The target is a RidA family protein from Euryarchaeota: MTVVIHPKNMPDTVSRGYSQARIDKGHISISGMVGRVGEFKPVGADMTSQARQAFANIETILAEMDKNLSDISKVTSYLIEPRKHLQEYSDVWKEVFTEEPYPCHTLIGVHQLVQEAYLVEIDVEIASG

The starting binder is a nanobody of 126 residues: QVQLVESGGGLVQAGDSLRLSCAASGRTFNFAGMGWFRQALGKEREFVAVIKWATGYTYYTDSVKGRFTISRDNAKNTVYLQMNSLKPEDTAVYYCARSKKSIKRSELRPEYFDYWGQGTQVTVSS

This is the structural model for those sequences.
């Protein structure tokens, strides 16, 4: 059974042809998340504030499904200039994932994200139980 | 290390209001749950309210919904519990508590909270 989640205070993804989150037979997929406030405004210019906000946005979506950040099984992190920003991102990572079991993690650098101001986009999954 | 200091307890009459404060010192964790438990004489410690630090999302036990409001001040590393329309059954020691990790509705028991204050007594006379 497929369930689609569209949190009230997040951008309208359906008009753009995609879902904010899906549950398929217990597996949860969430569209990539950036460090935005409101519709399109970056929370700040630095990696620390953007990463914190991206995970806060993910946590908001997960709460709709009675999940939290510690339920995440896989994270894919897309960073602009990853070598430049790695330490700040890693520090935020440790704020988010404080106890075992930790998620699997792919961190990869990309040339650009859709909007120039963003430094990171975060993709998460929760495997079916 | 995190230290939690409660204040604001006291003796009041039924129908009165009180505001509890809990100041955190030391390293704060943006994705923690922070909030309140209470323990009446002869009873187990029970969940009252929690706020998720990063998002402001809240959970309340049913018996306090509509009467108690939890809030936070990120700049002061402080959570507040505004307790309105107090009843004699609200009499208890109120403990501030904080988790090491993000919490969810199914994780609102004492075992999911790692740091505790010393408690502040709230007594509501009829």
């Amino acid at each position: 059974m497929t369930v689609v989640i569209h949190p009230k205070n997040m951008p309208d993804t359906v008009s753009r042809g995609y879902s904010q989150a899906r549950i398929d037979k217990g597996h949860i997929s969430i569209s990539g998340m950036v460090g935005r406030v409101g519709e399109f405004k970056p929370v700040g210019a630095d990696m620390t504030s953007q990463a914190r906000q991206a995970f806060a946005n993910i946590e908001t979506i997960l709460a709709e499904m009675d999940k939290n950040l510690s339920d995440i099984s896989k994270v894919t992190s897309y960073l602009i200039e990853p070598r430049k920003h790695l330490q700040e991102y890693s520090d935020v990572w440790k704020e988010v994932f404080t106890e075992e079991p930790y998620p699997c993690h792919t961190l990869i650098g990309v040339h650009q994200l859709v909007q120039e101001a963003y430094l990171v986009e975060i993709d998460v999954e929760i495997a079916s139980g | 290390q995190v230290q939690l200091v409660e204040s604001g307890g006291g003796l009041v009459q039924a129908g009165d209001s009180l505001r509890l404060s809990c100041a955190a010192s030391g390293r704060t964790f943006n994705f923690a749950g922070m909030g309140w438990f209470r323990q009446a004489l002869g009873k187990e410690r029970e969940f009252v309210a929690v706020i998720k630090w990063a998002t402001g999302y809240t959970y309340y036990t049913d018996s306090v919904k509509g009467r108690f409001t939890i809030s936070r001040d990120n700049a002061k590393n402080t959570v507040y519990l505004q307790m309105n329309s107090l009843k004699p059954e609200d009499t208890a020691v109120y403990y501030c508590a904080r988790s090491k990790k993000s919490i969810k509705r199914s994780e609102l028991r004492p075992e999911y909270f790692d740091y505790w204050g010393q408690g502040t007594q709230v007594t509501v006379s009829s």

The site spans helical target residues, including F55, E59, L69 and V96, and the loop residues D66, K67, N68, T98 and E99. Both chains are numbered sequentially, without an antibody numbering scheme, and every swap is in the binder. All structures and binding outcomes here are computed predictions, with no measurement behind them.

The first mutant changes F to Q at position 31 and R to Y at position 105. F31, in CDR1, rests against target R52, F55, A56, L69, E95 and V96, while R105, in CDR3, has a backbone hydrogen bond with target D66. Predicted binding is greatly reduced, and no reliable pose emerges. Polar glutamine probably suits this largely hydrophobic patch poorly, though either swap could be responsible.

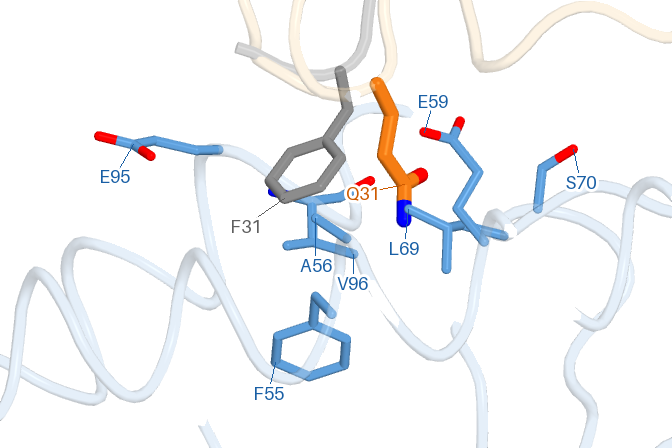
F to Q at position 31, overlaid on the earlier pose near target F55, L69 and V96, with old side chains gray, new ones orange and target residues blue. Each close-up shows one of several predicted models, with close polar atoms joined by dashes; a bond that most other predictions lack is treated as absent in the text.

Next come R to K at position 27, a CDR1 site without consistent target contact, and E to Y at position 107, where the CDR3 glutamate hydrogen bonds to target N68. The pair is predicted to be harmful. The binder's placement becomes uncertain, perhaps because tyrosine cannot reproduce that bond.

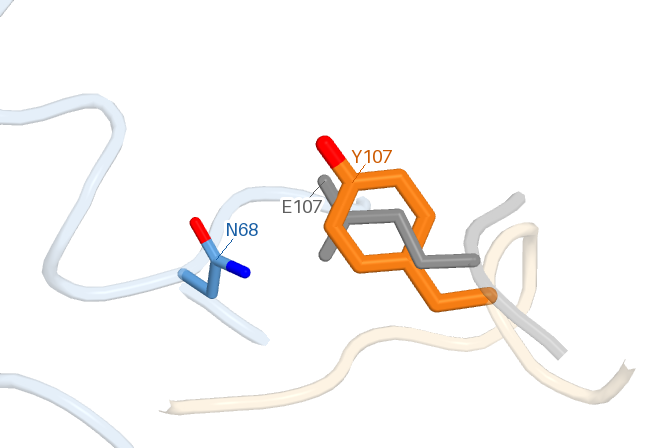
E to Y at position 107, beside target N68.

Another mutant combines A to K at position 32 in CDR1 with Y to F at position 57 in CDR2. Neither original residue touches the target consistently. The result is a predicted loss. K32 grazes target T98 and F57 meets target A63, but binder K100 and E107 lose their hydrogen bonds and S102 leaves target L69. The new contacts apparently do not compensate for a disturbed CDR3.

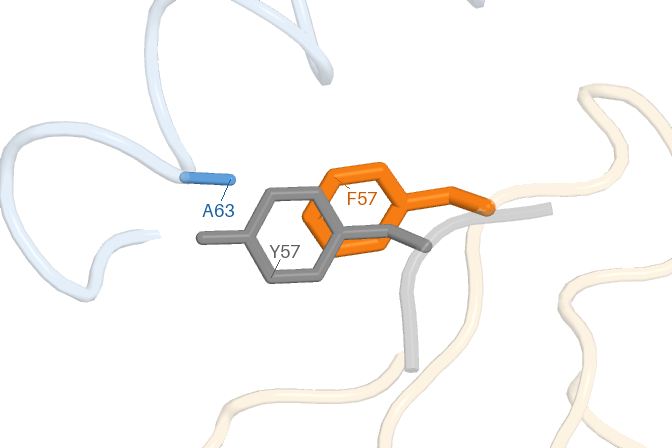
Y to F at position 57, beside target A63.

F to L at position 31 is paired with T to S at position 55. F31 covers the hydrophobic patch, and T55, in CDR2, lies against target A56. Predicted binding is reduced. S55 adds a hydrogen bond to target E59 and binder K101 gains a salt bridge to target E99, but L31 reaches only target L69 and V96, and binder K100 loses its backbone bond. Leucine may be too small for the patch.

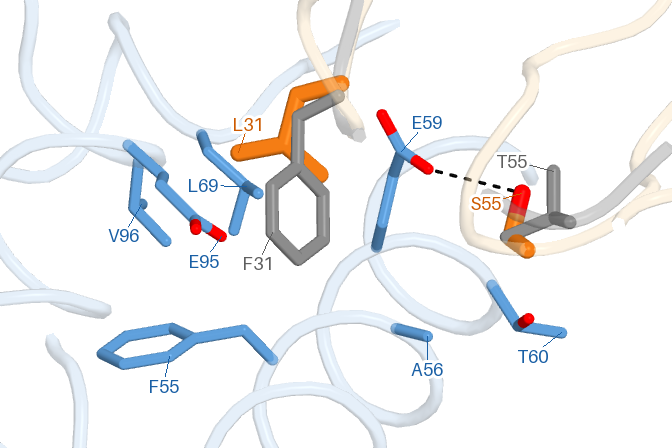
F to L at position 31 and T to S at position 55, near target A56, E59, L69 and V96.

Within CDR3, S to W at position 102 accompanies I to M at position 103. S102 hydrogen bonds to target E59 and N68 and sits against target L69, whereas I103 only brushes target N68. A large predicted loss follows, with no dependable pose. Tryptophan is plausibly too bulky for the space serine occupies.

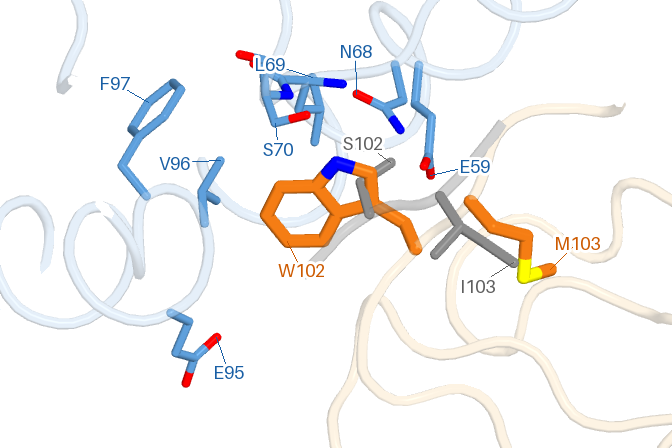
S to W at position 102 and I to M at position 103, near target E59, N68 and L69.

The next swaps are Y to V at position 57 and I to D at position 103, replacing residues that make little target contact. Together they are predicted to be very harmful, and the binding mode is unresolved. The original contacts do not explain this, although aspartate may be unwelcome on an acidic surface.

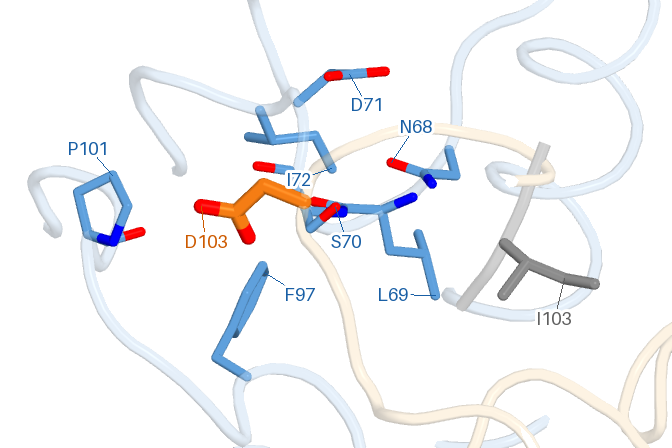
I to D at position 103, overlaid on the earlier pose near target N68, S70 and D71.

Y to H at position 57 comes with K to Y at position 104. Y57 has no regular partner, but K104, in CDR3, lies along target D66, K67 and N68 and forms a salt bridge with target D71. Predicted binding is sharply reduced, leaving no trustworthy pose. Removing that charge pair is a likely contributor.

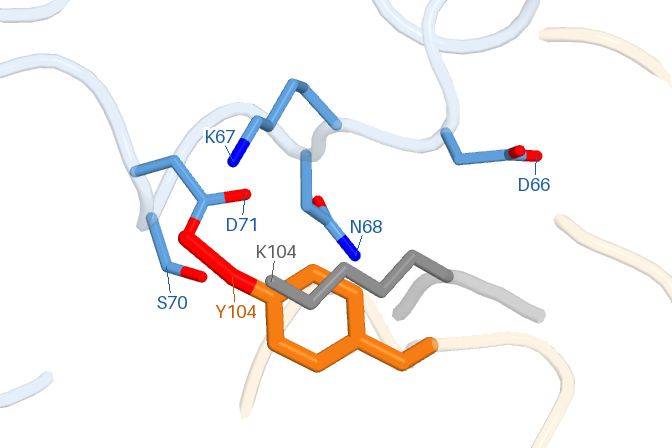
K to Y at position 104, near target D66, K67, N68 and D71.

Two further CDR3 swaps are K to R at position 101 and D to H at position 114. K101 lightly touches target S70, T98 and E99, and D114 sits near the similarly charged target E99. Predicted binding is improved, and both swaps carry forward in the best design so far. R101 contacts target S70 and forms a salt bridge with target E99, H114 has no consistent contact, and binder S106 gains hydrogen bonds to target D66. Better charge matching around target E99 may explain the gain.

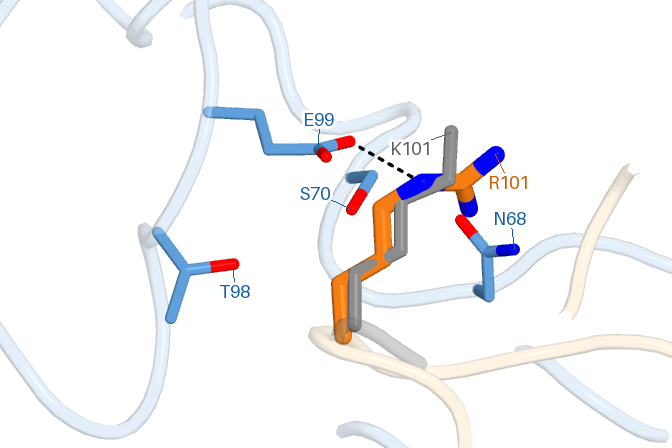
K to R at position 101, near target S70, T98 and E99.

On this new background, I to K at position 103 joins S to R at position 106. I103 skims target N68, and S106, also in CDR3, hydrogen bonds to target D66. The predicted loss is large, and the complex cannot be placed reliably. Long side chains may crowd the loop here, even though their charge complements the target.

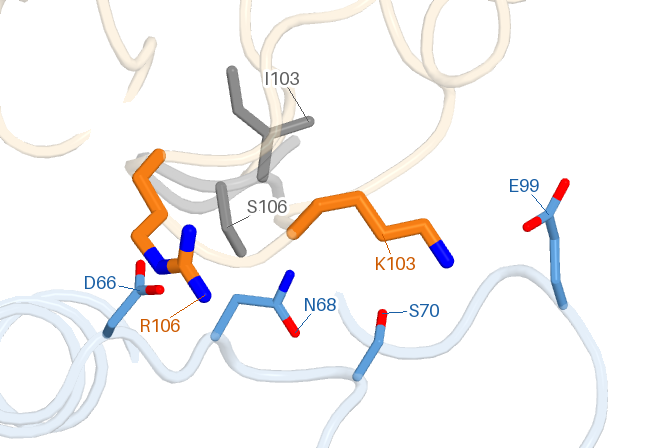
I to K at position 103 and S to R at position 106, overlaid on the earlier pose near target D66 and N68.

In CDR2, K to S at position 52 is combined with Y to R at position 57. Binder K52 now forms a salt bridge with target E59, while Y57 lacks a stable contact. This mutant shows a large predicted gain and becomes the best design so far, keeping both swaps. S52 and binder T55 hydrogen bond to target E59, as binder S102 gives up its own bond to it. R57 lies against target A63 and forms a salt bridge with target E64. Serine may let CDR2 settle closer while arginine engages another acidic residue.

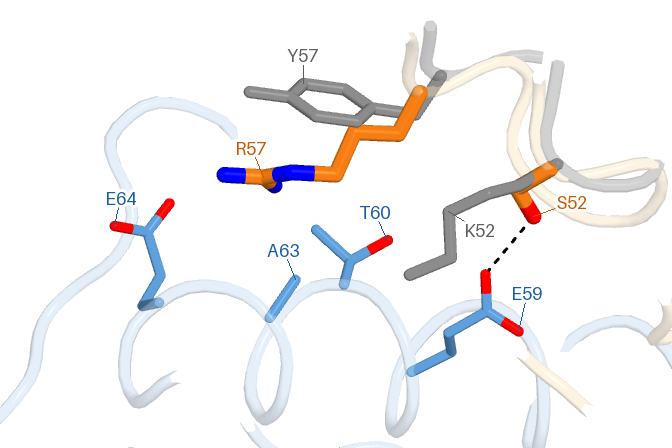
K to S at position 52 and Y to R at position 57, near target E59, A63 and E64.

The following mutant carries A to K at position 32 and R to K at position 101. A32 has no steady partner, and R101 at this stage rests on target S70. Predicted binding is much reduced. K101 retains that contact and K32 hydrogen bonds to target T98, but the bonds from binder K100 to target T98 and binder T55 to target E59 disappear. Both mutants containing K32 lose that K100 bond, suggesting that the lysine displaces it.

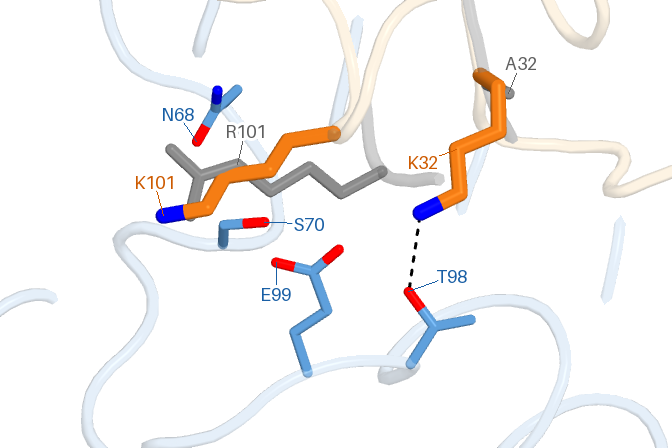
A to K at position 32 and R to K at position 101, near target S70 and T98.

F to A at position 31 is tested with S to F at position 102. F31 fills the hydrophobic patch, and S102 hydrogen bonds to target N68 and the backbone of target L69. The combination is predicted to be very harmful and yields no credible pose. It probably leaves a cavity at one site and overfills the other.

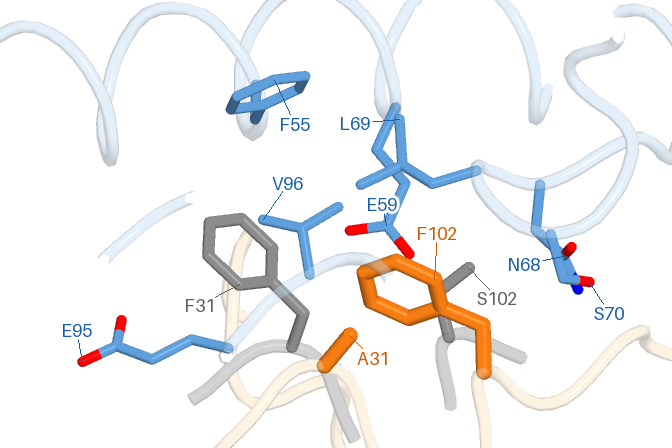
F to A at position 31 and S to F at position 102, near target F55, N68 and L69.

S to K at position 52 and R to K at position 101 restore the starting lysines, replacing residues that contact target E59 and S70, respectively. Predicted binding is reduced. K52 recovers its salt bridge, and binder S102 and E107 regain hydrogen bonds, but binder T55 loses its bond to target E59 and K101 makes only glancing contacts. This suggests that S52, R101 or both contribute beyond what R57 provides.

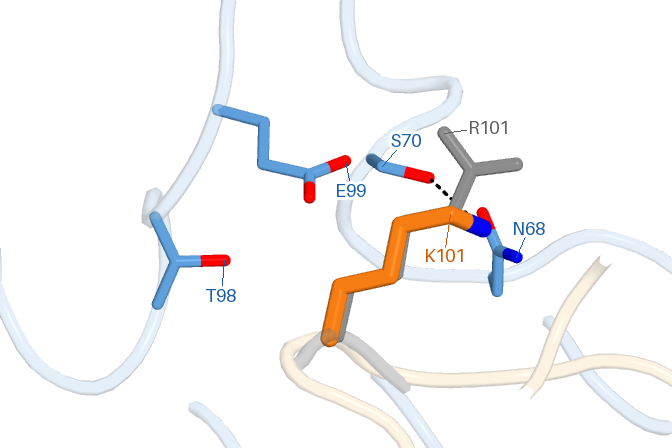
R to K at position 101, near target N68, S70, T98 and E99.

Another mutant takes F to W at position 31, on the hydrophobic patch, and R to F at position 105, whose backbone bonds to target D66. A large predicted loss results. Both new residues preserve the old contacts, yet binder T55 and K100 lose hydrogen bonds and binder N30 packs less against target E95. The larger ring may shift the binder, or losing a positive charge may matter on this acidic surface.

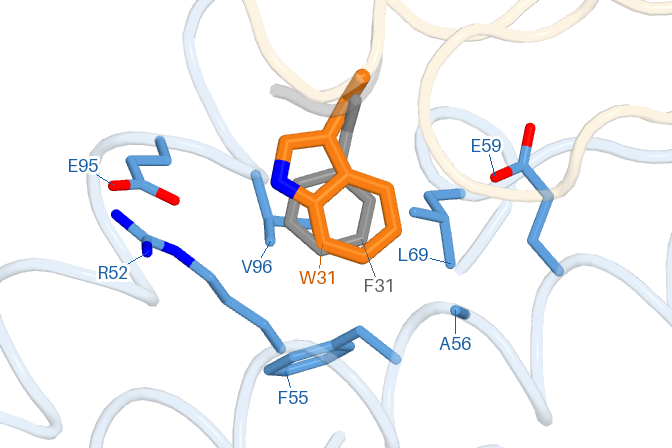
F to W at position 31, near target R52, F55, L69 and V96.

F to R at position 31 comes with R to Q at position 101, replacing the contacts with the hydrophobic patch and target S70. Predicted binding is greatly reduced, with no well-defined pose. Placing a charge against nonpolar residues, close to target R52, is probably costly.

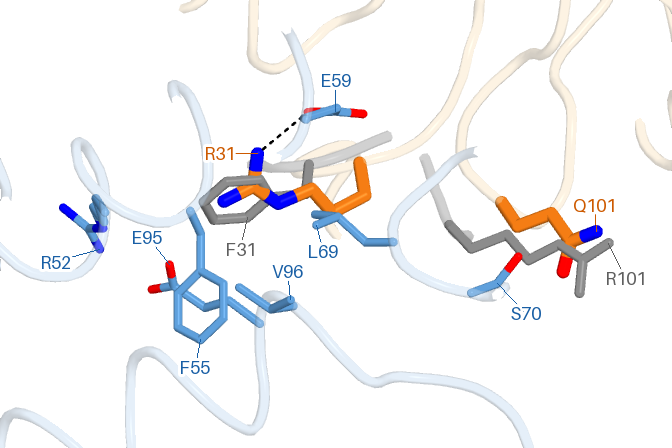
F to R at position 31 and R to Q at position 101, near target R52, F55 and S70.

Y to F at position 59 is paired with K to R at position 104. Binder Y59, in CDR2, grazes target A63, and K104 lies along the target D66 loop, bridging to target D71. These conservative swaps are predicted to be very harmful. F59 has no lasting contact, and binder T55 loses its bond to target E59. R104 keeps the salt bridge and adds a hydrogen bond, but approaches the positive target K67, so repulsion may contribute.

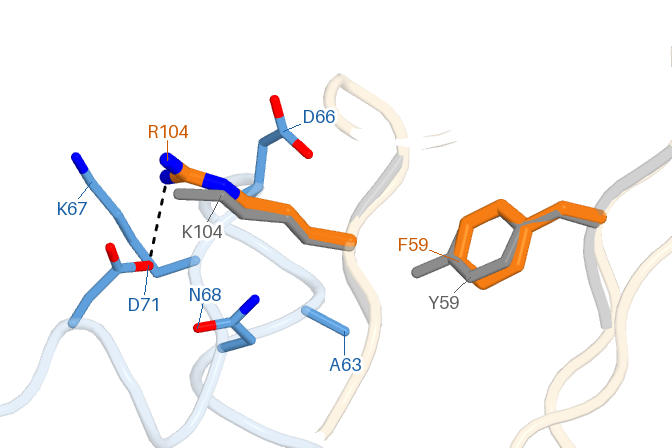
Y to F at position 59 and K to R at position 104, near target A63, K67 and D71.

The best design overall carries S52, R57, R101 and H114. Its modelled interface is confident, and its predicted binding is much improved over the start: QVQLVESGGGLVQAGDSLRLSCAASGRTFNFAGMGWFRQALGKEREFVAVISWATGRTYYTDSVKGRFTISRDNAKNTVYLQMNSLKPEDTAVYYCARSKRSIKRSELRPEYFHYWGQGTQVTVSS

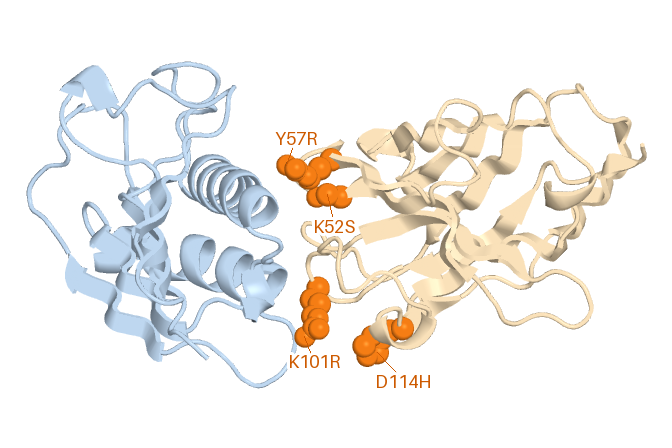
The final complex, with the target pale blue, the binder pale orange and side chains that differ from the start as orange spheres.

Because every mutant contains paired swaps, preferences at single positions remain inferences. The predictions favor phenylalanine at binder position 31, covering target F55, L69 and V96, with binder N30 bonding to target E95. They favor small hydroxyl side chains at binder positions 52 and 55 for target E59, at 102 beside target N68 and L69, and at 106 for target D66. Positive charge appears useful where it fits: binder R57 against target E64, K104 against target D71, and K100 and R101 near target E99 and S70, with no acidic residue at binder position 114.

The predictions argue against replacing binder F31, I103 or K104, adding bulk at binder positions 32, 102 or 106, and disturbing the backbone bond from binder K100 to target T98.